# Minibinder variants against a Gordonia oxidoreductase

This site on a nitroreductase family deazaflavin-dependent oxidoreductase from Gordonia mixes aliphatic, aromatic and proline side chains with lysines and arginines. A binder has to cover the nonpolar surface while leaving each nearby charge with water or a polar partner.

Target sequence: MKIPAVVARINKKVTNPIQRMWAPRLAPYAMVEHVGRKSGRKYSNPVLAWVQGDRLAIVLTYGRHTDWVRNVQAAGSFGLVRKSKHYTVTGPRVVPSDSPDIPRGARIPGRFFDSVLLGTLHED

The starting binder has 66 residues, forming two helices and a C-terminal tail.

Starting sequence: SIEEEYEAYKKMSDKYIADTVEKLKKSGEYSPEEVEEDRIGLPAMLRQKFQRYLEKNLGHDDSPFQ

Predicted starting complex, target first:
Amino acid sequence: MKIPAVVARINKKVTNPIQRMWAPRLAPYAMVEHVGRKSGRKYSNPVLAWVQGDRLAIVLTYGRHTDWVRNVQAAGSFGLVRKSKHYTVTGPRVVPSDSPDIPRGARIPGRFFDSVLLGTLHED
Amino acid sequence: SIEEEYEAYKKMSDKYIADTVEKLKKSGEYSPEEVEEDRIGLPAMLRQKFQRYLEKNLGHDDSPFQ
Repeated sequence: MKIPAVVARINKKVTNPIQRMWAPRLAPYAMVEHVGRKSGRKYSNPVLAWVQGDRLAIVLTYGRHTDWVRNVQAAGSFGLVRKSKHYTVTGPRVVPSDSPDIPRGARIPGRFFDSVLLGTLHED
Repeated sequence: SIEEEYEAYKKMSDKYIADTVEKLKKSGEYSPEEVEEDRIGLPAMLRQKFQRYLEKNLGHDDSPFQ
């Protein structure tokens, strides 16, 4: 088996630059905007997010120790673009994927992922 | 082989997605839009899990999902 071919097919569907264009528009995709905790530079990346009222859940498919997760926790807030609207998210916190704090609209299979980032949405 | 592992994973994940979406529809607790969000998001989540498996076991670590 050729590992690059399998990875290329997977990456094309989830990491394709065109996907970054639609992520702020099509739920459950969203775009996180964050600031480097050391560099001060602005970055963005697509995530999978679920919303119930003003409660946000983002599945942490690459774990809680990624740069963007560390950045938003250090800043205490971050920007989110979802369904073509911009939000400020406050109170970012990481919880286990089986936490009762995860909104009922987020049906994240706990056996596949360890943690979820929660926060409160404020429409800008 | 990795190809065989991927096909087995894909078959299992496709069944899980279909079963989950049906369960959500039957519950009556979710709007059609909420069910559609899961129809889109569950494949994305499960594909990302397989990509993590590749990274852990084959040393591939350059995914731009983050």

All structures and effects described here are computed predictions, and none has been checked by experiment. Each trial makes substitutions in the baseline, the best binder so far, and is compared with it.

## Helix 2 and the tail

Trial 1, E34W/D38R/L42I, is expected to reduce affinity. In the baseline, binder D38 hydrogen-bonds to target W50 and forms a salt bridge with target R107. Binder E34 grazes that arginine, and binder L42 rests on target P109. The variant has no reliable pose. Placing an arginine near target R107 may cause repulsion, but the three effects cannot be separated, and none of the substitutions is kept.

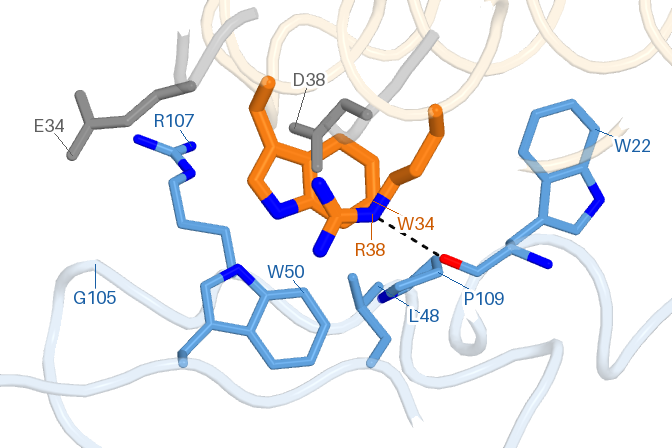
D38R and E34W near target W50, R107 and P109, with old side chains in gray, new ones in orange and target residues in blue. Here and below, any dashes link polar atoms that lie close in one sampled model; the description keeps to bonds found in a majority of the models.

Trial 2, F65Y, leaves predicted affinity about the same. Binder F65 lies against target T15 and Y62, whereas the more polar tyrosine finds no lasting partner, and binder S63 stops packing against target Y62. These tail contacts may contribute little. The baseline keeps F65.

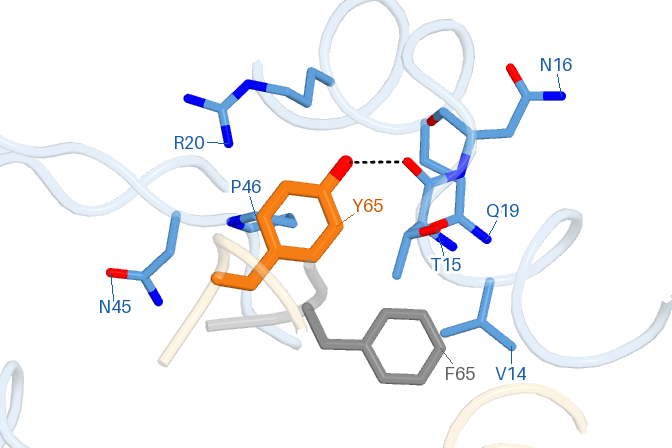
F65Y near target V14, T15 and P46, with the old binder overlaid on the new pose.

In trial 3, G41M/S63V/Q66Y is expected to lower affinity. Binder G41 sits just within reach of target P28, L48 and W50, while binder S63 and Q66 hydrogen-bond to target Y62 and T66, respectively. The variant cannot be placed with confidence, so crowding by methionine and loss of the tail's hydrogen bonds both remain possible causes. The starting design stays the baseline.

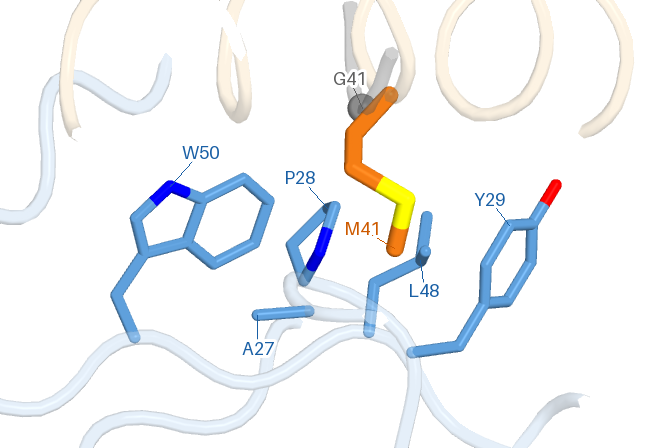
G41M near target P28, L48 and W50, with the variant overlaid on the earlier pose.

## The surface around target P109

Trial 4, M45V, is expected to enhance affinity greatly. From the middle of binder helix 2, methionine reaches target L48, W50, V59, P109 and F113. Valine covers a more compact patch formed by target P109, F112 and F113. Binder D38 gains contact with target P109 and binder H60 with target I3, while target R107 loses its salt bridge to binder D38 and its contact with binder Y30. A shorter, less flexible side chain may let the helix seat better. M45V enters the baseline.

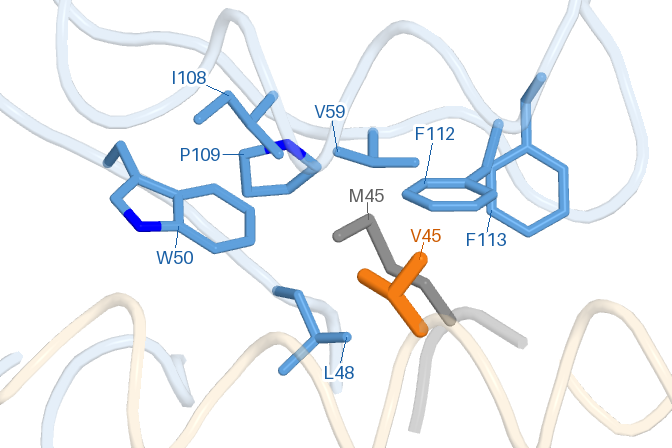
M45V among target L48, W50, V59, P109, F112 and F113.

A large drop in predicted affinity follows L42V in trial 5. Both side chains touch target P109, but the pose shifts. Binder Y16 and V45 gain contacts with target I108 and L48, respectively, while binder Y6 leaves target I10 and binder I40 leaves target L26 and Y29. Leucine's reach and shape may hold the helix where those distant contacts can form. L42 stays.

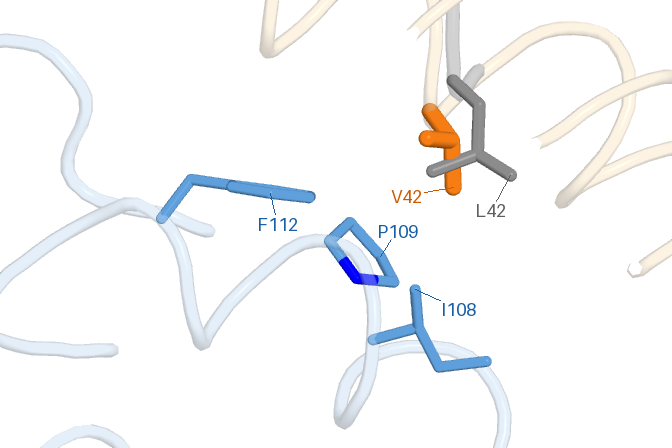
L42V beside target I108, P109 and F112.

## The edges of the interface

Trial 6, Y6L/E33F/L58P, is expected to reduce affinity sharply. In the baseline, binder Y6 covers target V6 and I10, binder E33 pairs with target K83, and binder L58 brushes target I3. No dependable pose emerges for the variant. It removes an aromatic ring from helix 1, gives up a salt bridge and puts proline into a helix, any of which could be costly. The set is dropped.

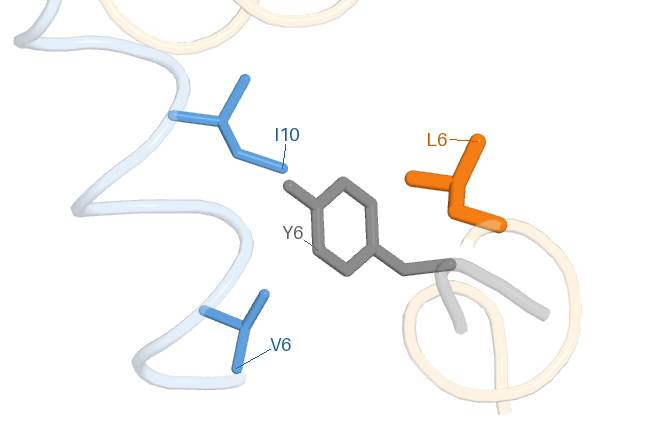
Y6L near target V6 and I10, with the variant overlaid on the earlier pose.

With Q66R in trial 7, expected affinity is essentially unchanged. The binder's terminal glutamine only skims target W68, while arginine lies against target Y62. Elsewhere, gains such as a hydrogen bond from binder R47 to target Y29 come with losses at binder H60, S63 and F65. These changes may offset one another, and Q66 is retained.

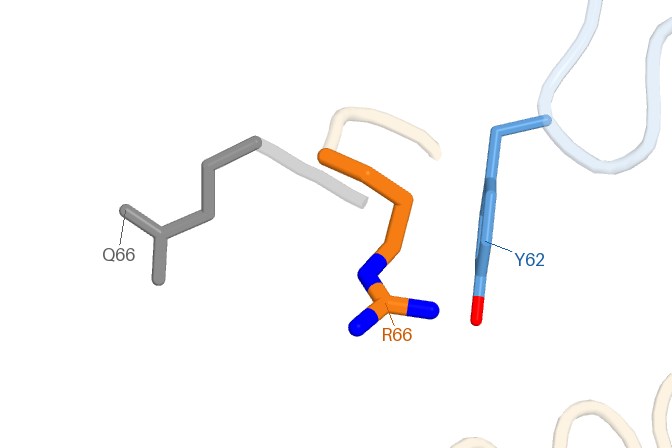
Q66R beside target Y62, with the old binder overlaid on the new pose.

Trial 8, E37L, brings a steep fall in predicted affinity. Binder E37, on helix 2, contacts target A27 and forms a salt bridge with target R82. The variant's placement is uncertain, but leucine cannot pair with a positive charge, which suggests that the carboxylate matters. The baseline keeps E37.

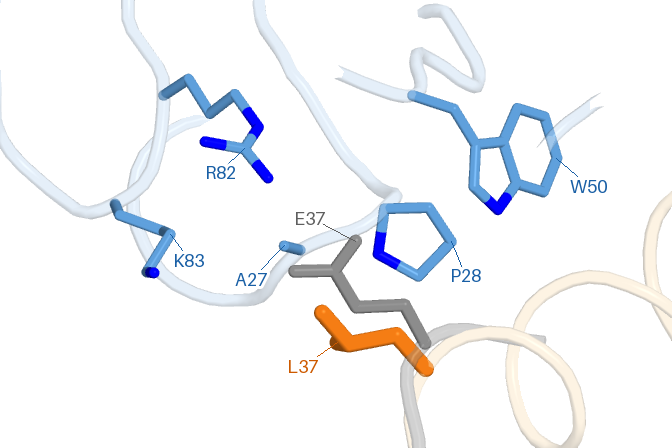
E37L near target A27, R82 and K83, with the variant overlaid on the earlier pose.

Trial 9, I2L, is expected to have little effect on affinity. At the start of binder helix 1, isoleucine meets target V7, whereas leucine only grazes target P4. Binder R47 gains a hydrogen bond to target Y29, and binder H60 loses touch with target I3. This position appears to tolerate either isomer, and I2 stays.

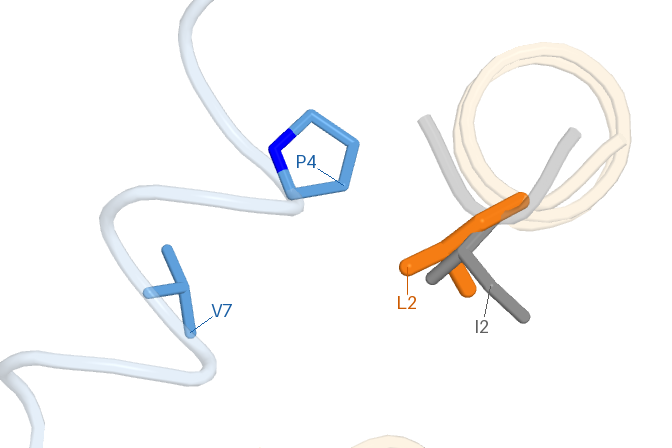
I2L beside target P4 and V7.

## The surface around target Y29

In trial 10, A44G is expected to reduce affinity. The methyl group of binder A44 fits against target Y29 and L48, which glycine hardly reaches. Lost packing and a more flexible helix 2 are both plausible costs. A44 is kept.

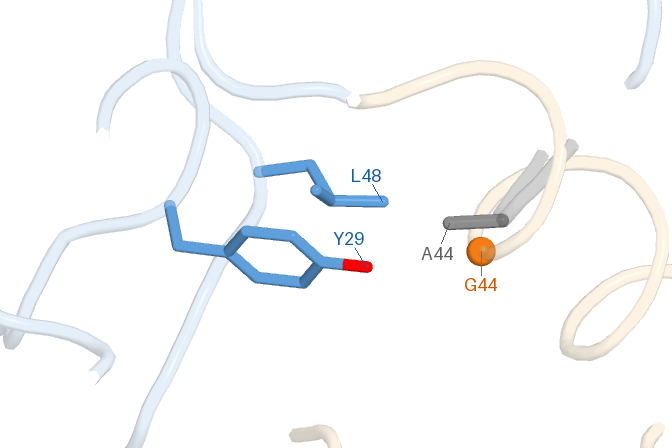
A44G beside target Y29 and L48.

Predicted affinity falls heavily with I40G in trial 11. Binder I40, a helical turn before A44, spans target L26, P28 and Y29, and the glycine variant has no well-defined pose. Removing the side chain probably uncovers this largely nonpolar patch and may also loosen the helix. The baseline is unchanged.

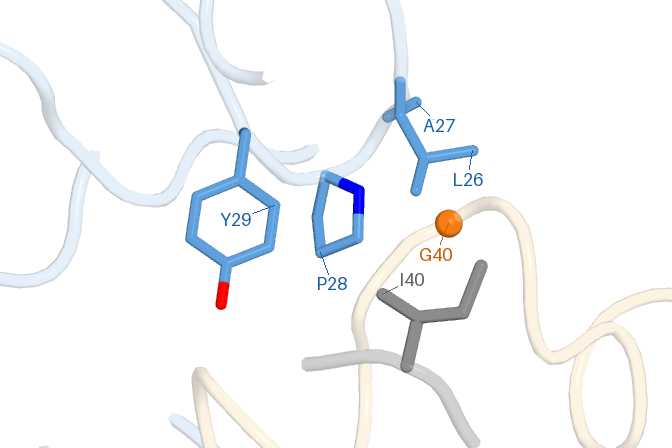
I40G near target L26, P28 and Y29, with the variant overlaid on the earlier pose.

## Along both binder helices

Trial 12, L58Y, is expected to enhance affinity. Leucine at the end of binder helix 2 makes only glancing contact with target I3, and tyrosine has no consistent target partner. Binder S63 and F65 also lose their packing against target Y62 and P46, respectively. The contacts do not explain the gain. L58Y joins M45V in the baseline.

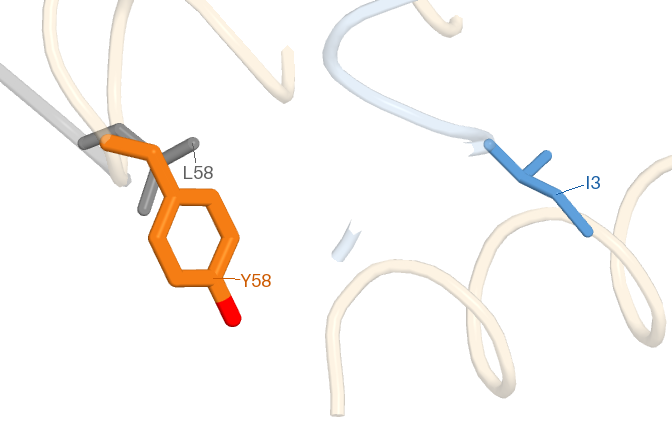
L58Y near target I3.

Trial 13, E37W, is expected to weaken binding greatly. Binder E37 still touches target A27 and pairs with target R82 in this baseline, while the variant cannot be positioned reliably. An aliphatic and an aromatic replacement now fare alike, pointing to the lost negative charge as a shared cause. E37 stays.

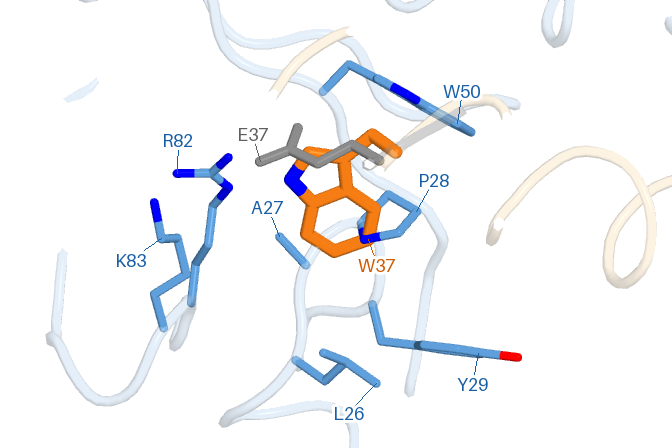
E37W near target A27, W50 and R82, with the variant overlaid on the earlier pose.

For I40L/K49G/P64I in trial 14, the prediction is a large loss of affinity. In the baseline, binder I40 covers target L26, P28 and Y29, and binder P64 brushes target Y62. Binder K49 hydrogen-bonds to the backbone of target F112 and leans on target F113. The variant yields no trustworthy pose. Glycine cannot supply the lysine's contacts, though the other substitutions may also contribute, and none is carried forward.

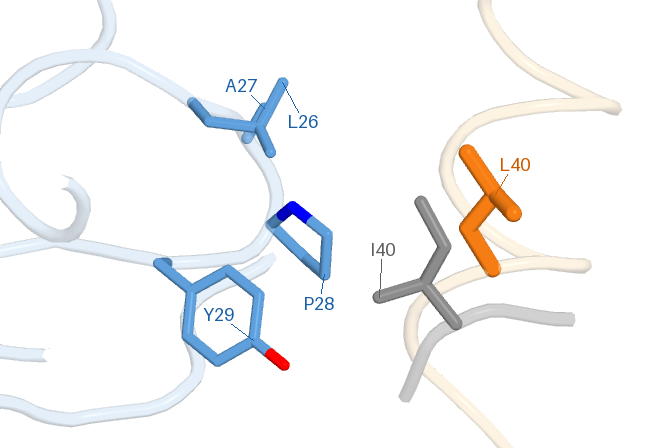
I40L beside target L26, A27, P28 and Y29.

Trial 15, Y6I, lowers expected affinity. Although binder Y6 touches target V6 and I10 in an earlier baseline, it has no persistent target contact in this one, and neither does isoleucine. The pose shifts, and binder E55 loses its hydrogen bond and packing with target Y62. The effect may be indirect, perhaps through the way helix 1 supports helix 2. Y6 is retained.

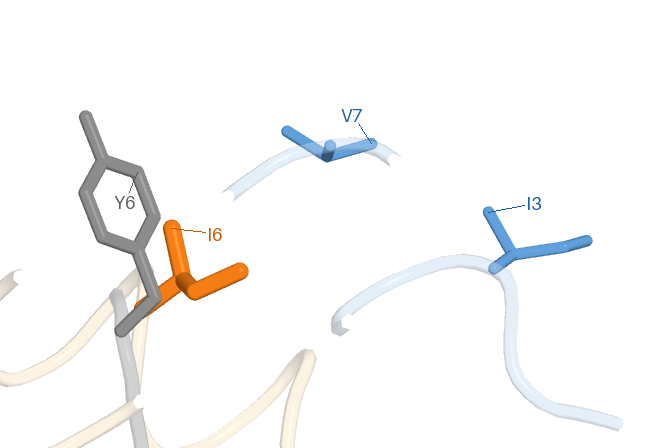
Y6I near target I3 and V7.

In trial 16, D38Q/Q48N/Q51A is expected to enhance affinity. Binder residue 38 trades a hydrogen bond to target W50 for one to the backbone of target G105, while staying against target P109. Binder N48 keeps the glutamine's contact with target T61 and adds target V14 and F113. Binder residue 51 gives up a hydrogen bond to target N11 and, as alanine, only skims target I10, N11 and V14.

Elsewhere, binder E3 and A44 gain contacts with target V6 and Y29, respectively, while binder V45 leaves target F113 and binder E55 leaves target Y62. Shorter side chains at binder positions 48 and 51 may let helix 2 fit more closely, but no single substitution can be credited. All three are carried forward.

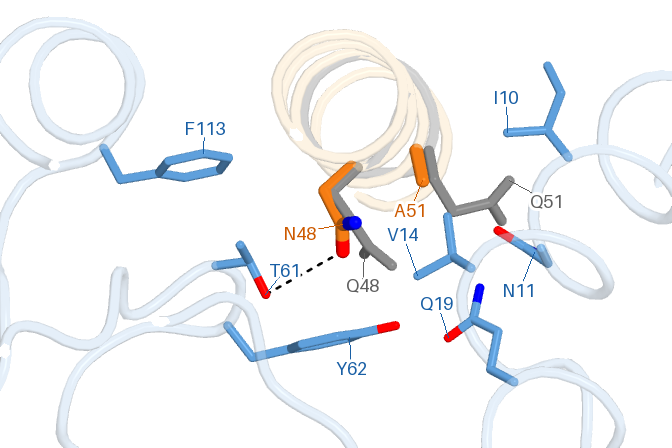
Q48N and Q51A among target I10, N11, V14, T61 and F113.

## The whole interface

The best design overall carries D38Q/M45V/Q48N/Q51A/L58Y and is expected to have far higher affinity than the start.

Final sequence: SIEEEYEAYKKMSDKYIADTVEKLKKSGEYSPEEVEEQRIGLPAVLRNKFARYLEKNYGHDDSPFQ

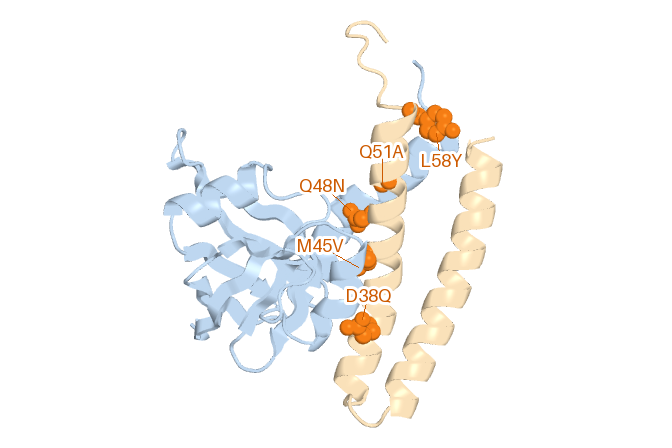
The final complex, with the target in pale blue, the binder in pale orange and the side chains that differ from the start as orange spheres.

The predictions favor an interface carried by binder helix 2, with nonpolar side chains sized to their patches. Binder I40 and A44 cover the surface around target Y29, while binder L42 and V45 meet target P109. Valine is strongly preferred to methionine at position 45, yet leucine is strongly preferred to valine at 42. Beside this nonpolar face, the predictions favor glutamate at binder position 37, opposite target R82.

Binder Q38, N48 and A51 are supported only as a group, and the roles of binder E33 and K49 are not isolated. Tyrosine is favored at binder positions 6 and 58, for reasons that direct contacts leave unclear. The single substitutions at positions 2, 65 and 66 make little predicted difference. The changes to avoid, according to the predictions, are glycine at 40 or 44, a shorter side chain at 42, and a hydrophobic replacement for the charge at 37.